Engineer: The target is a carrier domain-containing protein from Actinomycetes.

Target sequence: MQEQIRVVMKEFAKLSGIADGIAEGADLWEAGMDSLTSVQLLLRLEDYFGVELPDEALTRETFRSIRAMTEVLRTQLDREGSHAS

Starting binder: SNSEEEIEEAIEEFHDDFEELMDELEGLDEDRVVRLLANGIMFFIDFLRENFGDDDDSEEIVDEFLEVLKKRLKSRGDDEKTDRIMEIVEERR

A model of the two together, with the target as the first chain:
């Protein structure tokens, strides 16, 4: 999942330079994330993974690292039960 | 520095980028767009508060930022959407 998040991050000018090299736990807000890039990244990740994150997951902490985004996306994928049938 | 200059640059960039983002989102469900845009504003308010850290001054900067944002958005003629976004922001800030 982290590799797929890095692929999506490359679509954004402010993130593309760090997408492949940044450690999964590194702080993205310090590395070039900004508030509006996070909204655009959210929309692309939702489209890529076929989920919609709930409002309570839309926090600065969610976008603080690749690890944080992975955990939130994985939780939502499990919650939506994409494999229930 | 940390500093008023860097913050003023970030505010100016936010205003320009926000208008572009509104245009990019026009094909999406309006209720969701309003919540996402409000969330982006809330993240930026958190950035402002973190960078001014000294409490009372940060809320004056937040107030000024929001007044400028509201004026720029209303000048685009999208008053109803702007009002909905600002209602959410004022409730949450």
């Amino acid at each position: 999942m982290q590799e797929q998040i890095r692929v999506v991050m490359k679509e954004f000018a402010k993130l593309s330079g760090i997408a492949d090299g940044i450690a999964e736990g590194a702080d993205l807000w310090e590395a070039g994330m900004d508030s509006l890039t996070s909204v655009q990244l959210l929309l692309r990740l939702e489209d890529y993974f076929g989920v919609e994150l709930p409002d309570e997951a839309l926090t600065r902490e969610t976008f603080r690292s690749i690890r944080a985004m992975t955990e939130v996306l994985r939780t939502q994928l499990d919650r939506e039960g994409s494999h229930a049938s | 520095s940390n500093s008023e200059e860097e913050i003023e640059e970030a505010i100016e960039e936010f205003h320009d980028d926000f208008e572009e983002l509104m245009d990019e989102l026009e094909g999406l469900d309006e209720d969701r767009v309003v919540r996402l845009l409000a969330n982006g504003i809330m993240f930026f308010i958190d950035f402002l508060r973190e960078n001014f850290g000294d409490d009372d001054d940060s809320e004056e900067i937040v107030d000024e930022f929001l007044e400028v944002l509201k004026k720029r958005l209303k000048s685009r003629g999208d008053d109803e959407k702007t009002d909905r976004i600002m209602e959410i922001v004022e409730e949450r800030r």

Every structure and outcome here is a computer prediction, not a laboratory measurement.

What happens with D17W, F43Y and E50D in the binder?

Analyst: The variant comes out far behind in the prediction. Originally, D17 and E50 form salt bridges with target K14 and R60, while F43 nestles among target W29, S35, T59, R60 and F63. The variant has no reliable placement on the target, so its contacts cannot identify the cause.

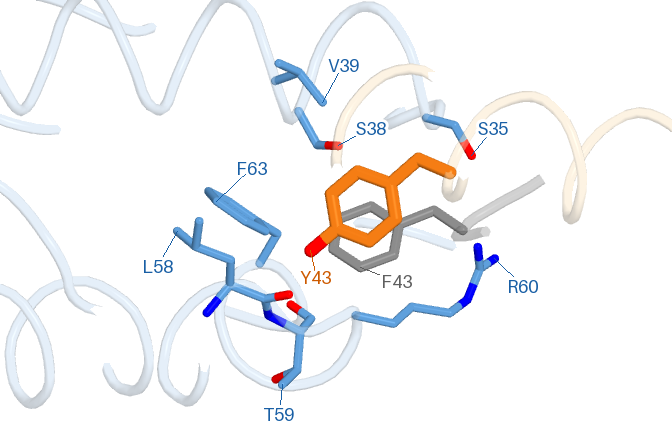
F43Y near target S35, R60 and F63, with the old side chain gray, the new one orange and target residues blue. In every panel, a dashed line is a polar contact in that particular model; the text follows the consensus of the predictions, so the two can differ.

Engineer: What about R32D and R35E, in helix 2?

Analyst: Expect a weaker binder than the starting design. R32 pairs with target E46 and E52, and R35 with target D55. Neither replacement holds a steady contact, probably because this acidic patch repels negative side chains.

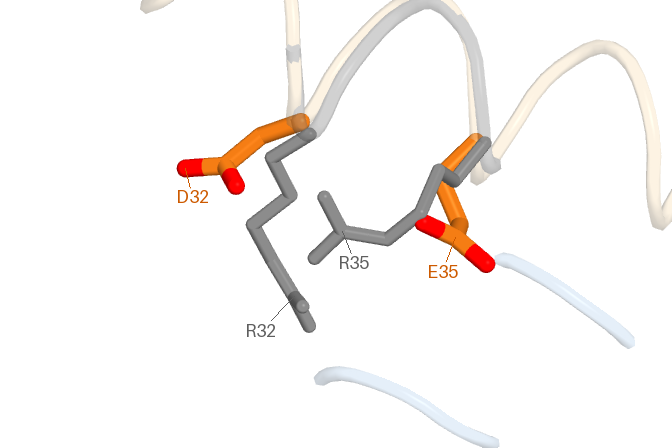
R32D and R35E, with the old binder laid onto the new pose and no target residue close enough to draw.

Engineer: And F18H with G40A?

Analyst: This pair falls behind in the prediction. H18 rests against target L36 as F18 does, and A40, like glycine, only grazes target S35, L36 and V39. Those similar contacts explain little, though polar histidine may suit a leucine neighbor less well.

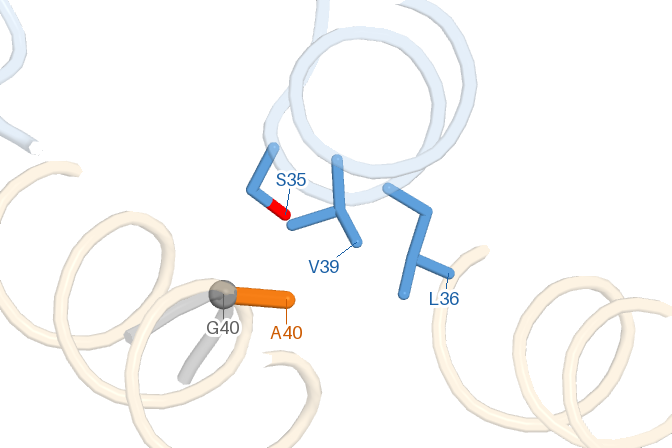
G40A beside target S35, L36 and V39.

Engineer: How do R35N and F44K fare?

Analyst: They are expected to weaken binding. N35 reaches target D55 with a hydrogen bond in place of arginine's salt bridge, giving up the charge attraction. Position 44 only brushes target S35 either way, so any effect of lysine may lie within the binder.

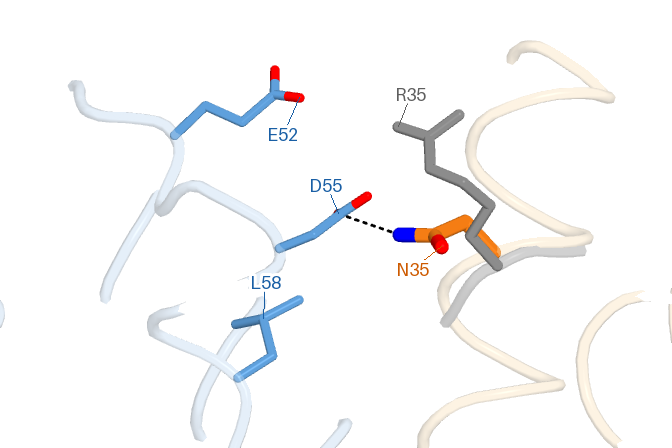
R35N near target E52, D55 and L58.

Engineer: What do L21F and N39T do?

Analyst: They come out ahead in the prediction, and this variant becomes the best design so far. In helix 1, F21 keeps leucine's contacts with target V39 and Q40 while offering a broader nonpolar face. In helix 2, N39 hardly reaches target L58, whereas T39 sits against target V39. Binder R32 trades target E52 for D47, and R35 gains target E46 and the L53 backbone. Either mutation could be responsible.

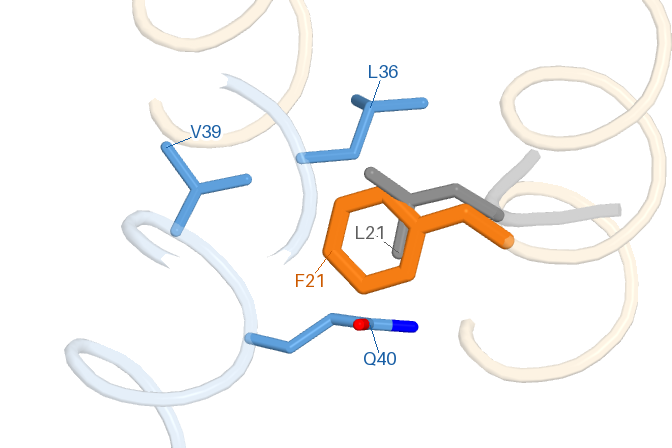
L21F beside target L36, V39 and Q40.

Engineer: From there, what about F21L and F43Y?

Analyst: A much weaker binder is expected. Leucine at 21 touches target L36 and Q40 but loses V39. Y43 keeps phenylalanine's neighbors and adds a hydrogen bond to the target T59 backbone. Burying a hydroxyl may cost more than that bond returns, though the smaller residue at 21 could also account for the drop.

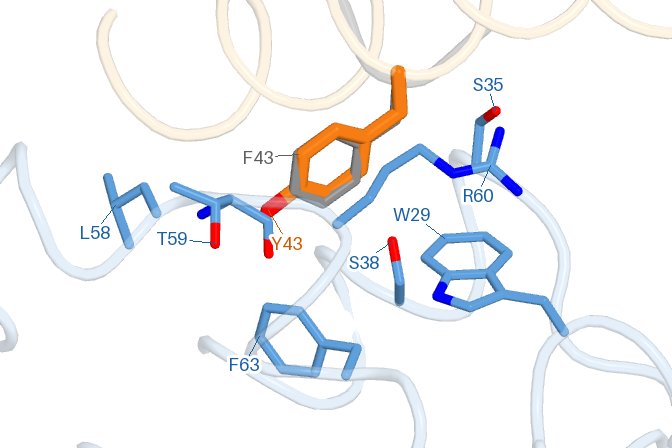
F43Y among target W29, S35, T59, R60 and F63.

Engineer: And S3P, D57R and I61M?

Analyst: The prediction puts this variant ahead, so all three carry forward in the best design so far. Position 3 in helix 1 and positions 57 and 61 in helix 3 have no lasting target contact, before or after. Elsewhere, binder D17 gains a salt bridge to target K14 and F21 gains target L36, while other contacts lapse. The benefit may be indirect, through the binder's fold.

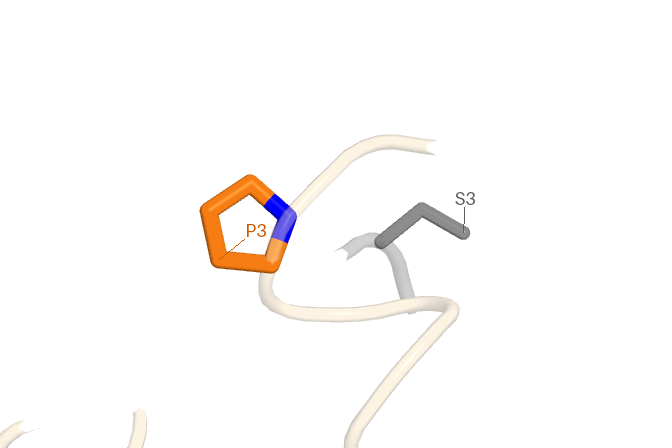
S3P, with no target residue close enough to draw.

Engineer: How about D17Q with R35A?

Analyst: That variant is expected to bind more weakly. Q17 avoids aspartate's like-charge approach to target D34 but surrenders the K14 salt bridge. Binder R35 pairs with target E46, lies along E52 and L58, and hydrogen bonds to the L53 backbone. Alanine loses all that and merely skims target D55.

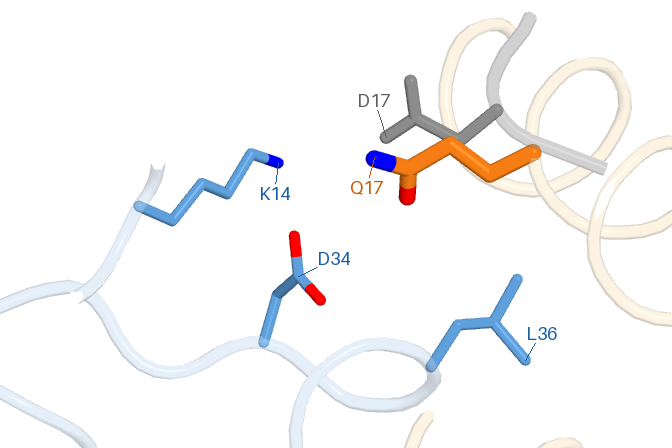
D17Q near target K14, D34 and L36.

Engineer: What comes of E24Y, R35K and E50A?

Analyst: They trail the best design so far in the prediction. Y24 makes fuller contact with target Q40 and L43 than glutamate does. K35 stays positive and keeps target L58, but pairs with D55 instead of E46 and loses the backbone bond. A50 gives up salt bridges to target R60 and R64. The losses plausibly outweigh the added packing.

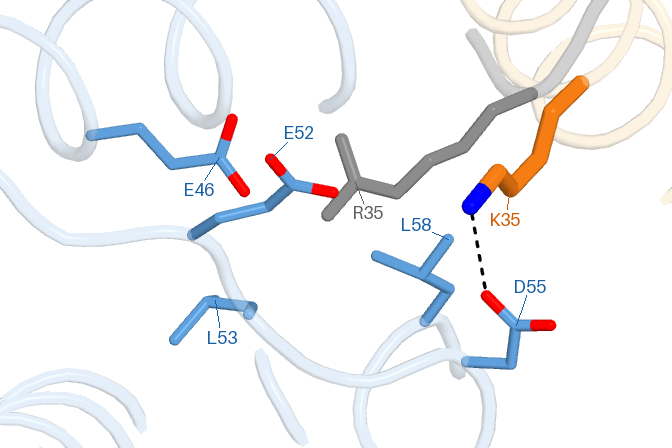
R35K near target E46, L53, D55 and L58.

Engineer: And E8L with V62I?

Analyst: They come out about level in the prediction, and neither is kept. These positions, in helices 1 and 3, make no steady target contact with either the old or new side chains.

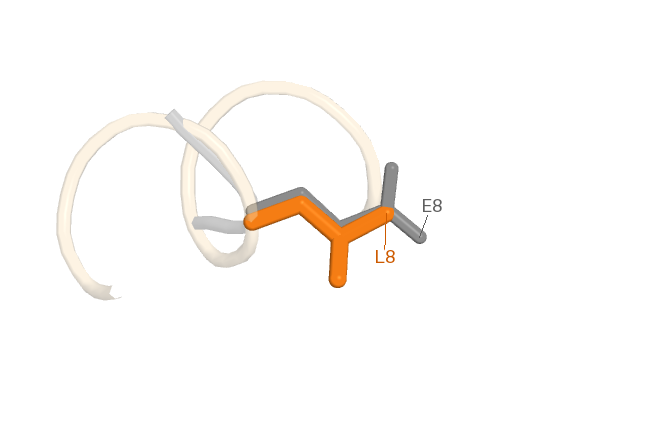
E8L, with no target residue close enough to draw.

Engineer: What about N2S, E13R and G40V?

Analyst: Predicted binding is weaker. Positions 2 and 13 stay off the target. V40 presses against target L36 and V39, where glycine leaves only light contact with S35 and V39. Meanwhile, binder F14 loses target L36 and D17 loses target K14, suggesting that the added bulk shifts helix 1.

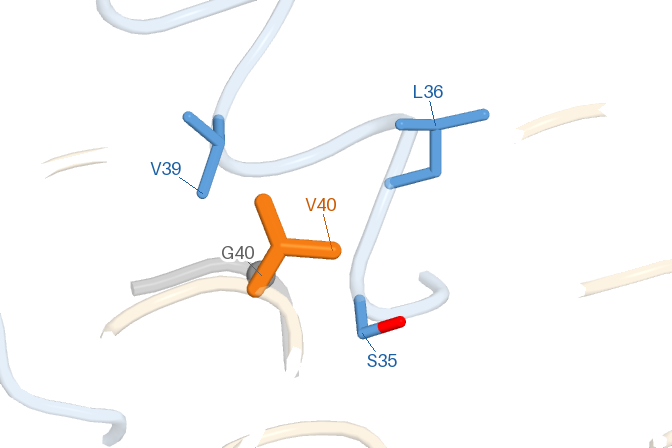
G40V beside target S35, L36 and V39.

Engineer: How do F21K, G40L and E50W compare?

Analyst: They land far behind in the prediction. K21 loses target V39 and brings a charge near the nonpolar L36. L40 pushes against target S35, L36 and V39, and binder F14 and D17 again lose their earlier partners. W50 forfeits the salt bridges to target R60 and R64. Each mutation could contribute.

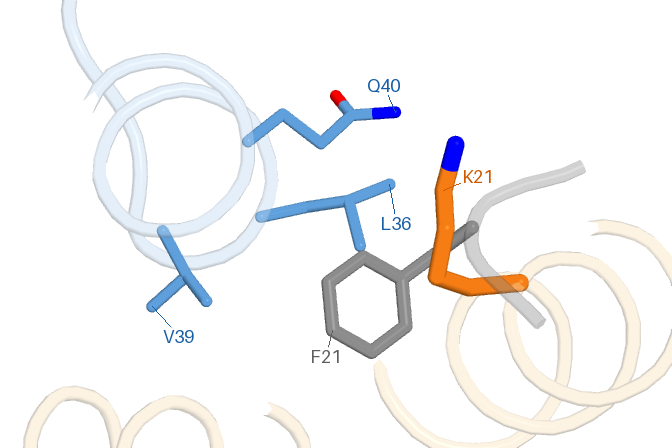
F21K beside target L36, V39 and Q40.

Engineer: And D17Q together with G40V?

Analyst: This is expected to be a far weaker binder. Q17 again gives up the salt bridge to target K14. V40 meets target V39 and makes a backbone hydrogen bond to S35, yet more contact here need not mean a better fit. Glycine may let helix 2 lie closer to the target.

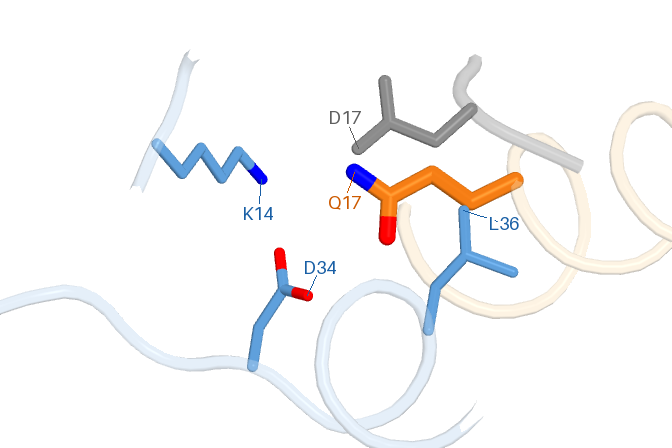
D17Q near target K14, D34 and L36.

Engineer: What about E13R with R35A?

Analyst: The pair comes out behind in the prediction. Position 13 has no steady target contact either way, while A35 loses arginine's hold on target E46, E52, L53 and L58. Binder R32 also loses target D47. That points toward position 35, without isolating it.

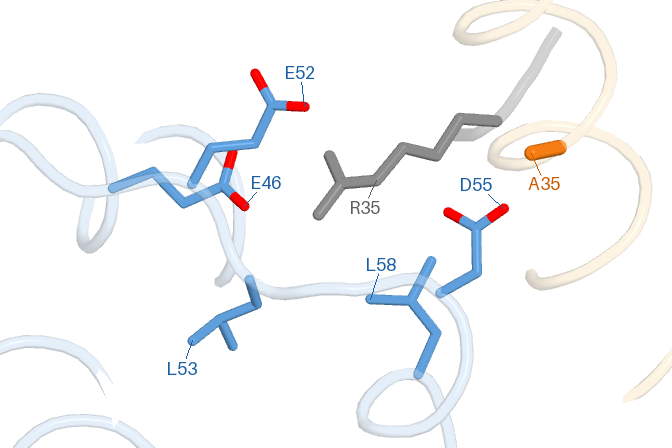
R35A near target E46, E52, L53, D55 and L58.

Engineer: How do F21Y and F44W do?

Analyst: Expected binding drops sharply. Y21 keeps target L36 but loses V39 and Q40, perhaps because its hydroxyl fits this largely nonpolar spot poorly. W44, like phenylalanine, scarcely meets target S35, though its bulk could disturb the binder's own packing.

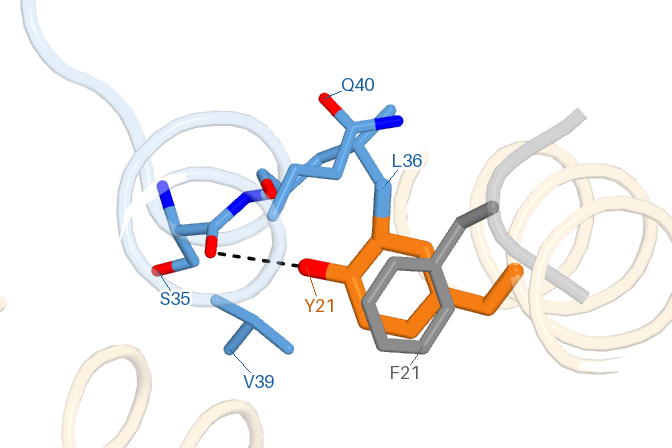
F21Y near target S35, L36, V39 and Q40.

Engineer: And R35Y with E50D?

Analyst: The prediction leaves them far behind. Y35 lies against target D55 and L58 but replaces neither the E46 salt bridge nor the L53 backbone bond. D50 keeps its negative charge yet loses target R60 and R64, probably because it is too short.

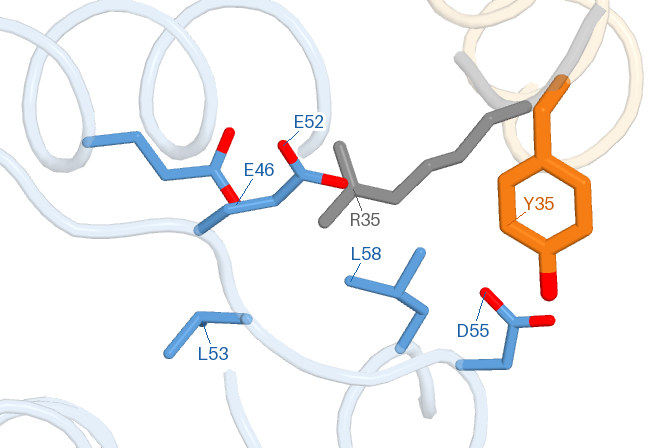
R35Y near target E46, L53, D55 and L58.

Engineer: What happens with D17E, F21D and F43M?

Analyst: A much weaker binder is predicted. E17 preserves both the K14 salt bridge and the closeness to D34 on the target. D21 swaps the ring's packing for a hydrogen bond to target Q40. M43 keeps most of phenylalanine's neighbors but loses target S38. Removing these aromatic rings is the likelier cause.

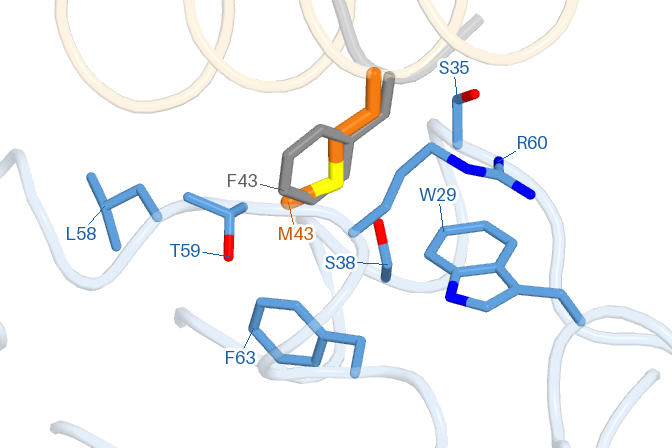
F43M among target W29, S35, S38, R60 and F63.

Engineer: And R35A with R92N?

Analyst: This variant comes out behind in the prediction. A35 only grazes target D55 and L58, again losing the E46 salt bridge and L53 backbone bond. N92, in helix 4, drops arginine's hydrogen bond to the target L58 backbone. Both replacements probably lack the reach.

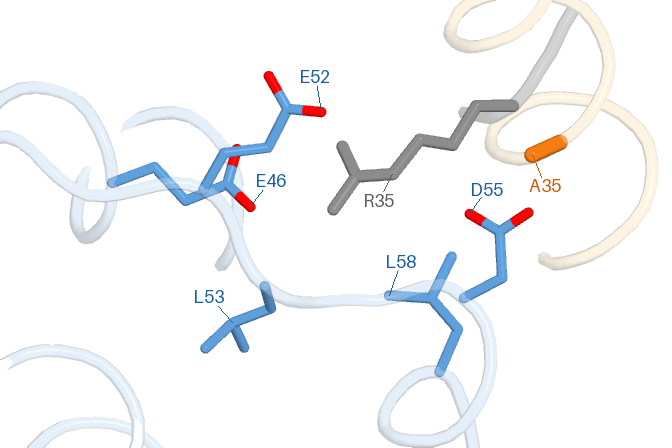
R35A near target E46, E52, L53, D55 and L58.

Engineer: Which design is best overall?

Analyst: The one carrying S3P, L21F, N39T, D57R and I61M. It is expected to be a stronger binder than the start, and its interface is confidently predicted.

Final sequence: SNPEEEIEEAIEEFHDDFEEFMDELEGLDEDRVVRLLATGIMFFIDFLRENFGDDDRSEEMVDEFLEVLKKRLKSRGDDEKTDRIMEIVEERR

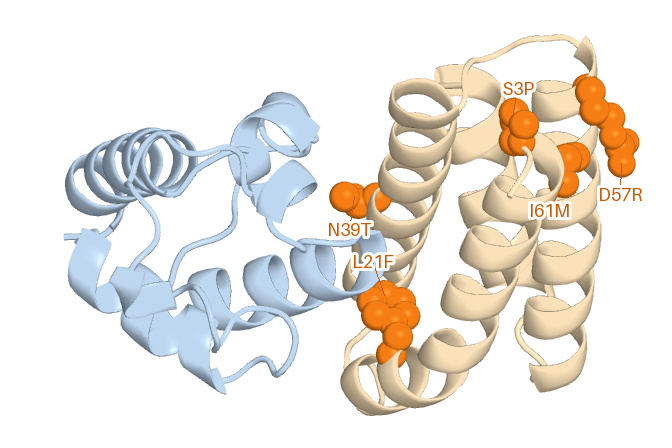
The final complex, with the target pale blue, the binder pale orange and side chains that differ from the start as orange spheres.

Engineer: What does this target want from a binder?

Analyst: The predictions favor a nonpolar center with well-placed charges around it, although mutations always come in groups, so individual preferences are inferences.

Phenylalanine suits binder position 21, against target L36, V39 and Q40, and position 43, among target W29, S35, L58, T59, R60 and F63. Binder F14, L28, L36 and T39 extend the packing across target L36, V39, L42 and L43. Position 40 favors glycine, with every larger residue tried there appearing in a variant that falls behind.

Around that center, the predictions favor arginines at binder 32 and 35 facing target E46 and D47, with R35 and R92 also reaching the target backbone. On the acidic side, binder E50 reaches target R60 and R64, D46 rests against R60, and D17 pairs with target K14 despite the nearby D34.

They argue against hydroxyls on the central rings, charge at 21, bulk at 40 and acids facing the target's acidic patch. Even charge-preserving swaps such as R35K and E50D lose the original pairings, so side-chain length and shape appear to matter alongside charge.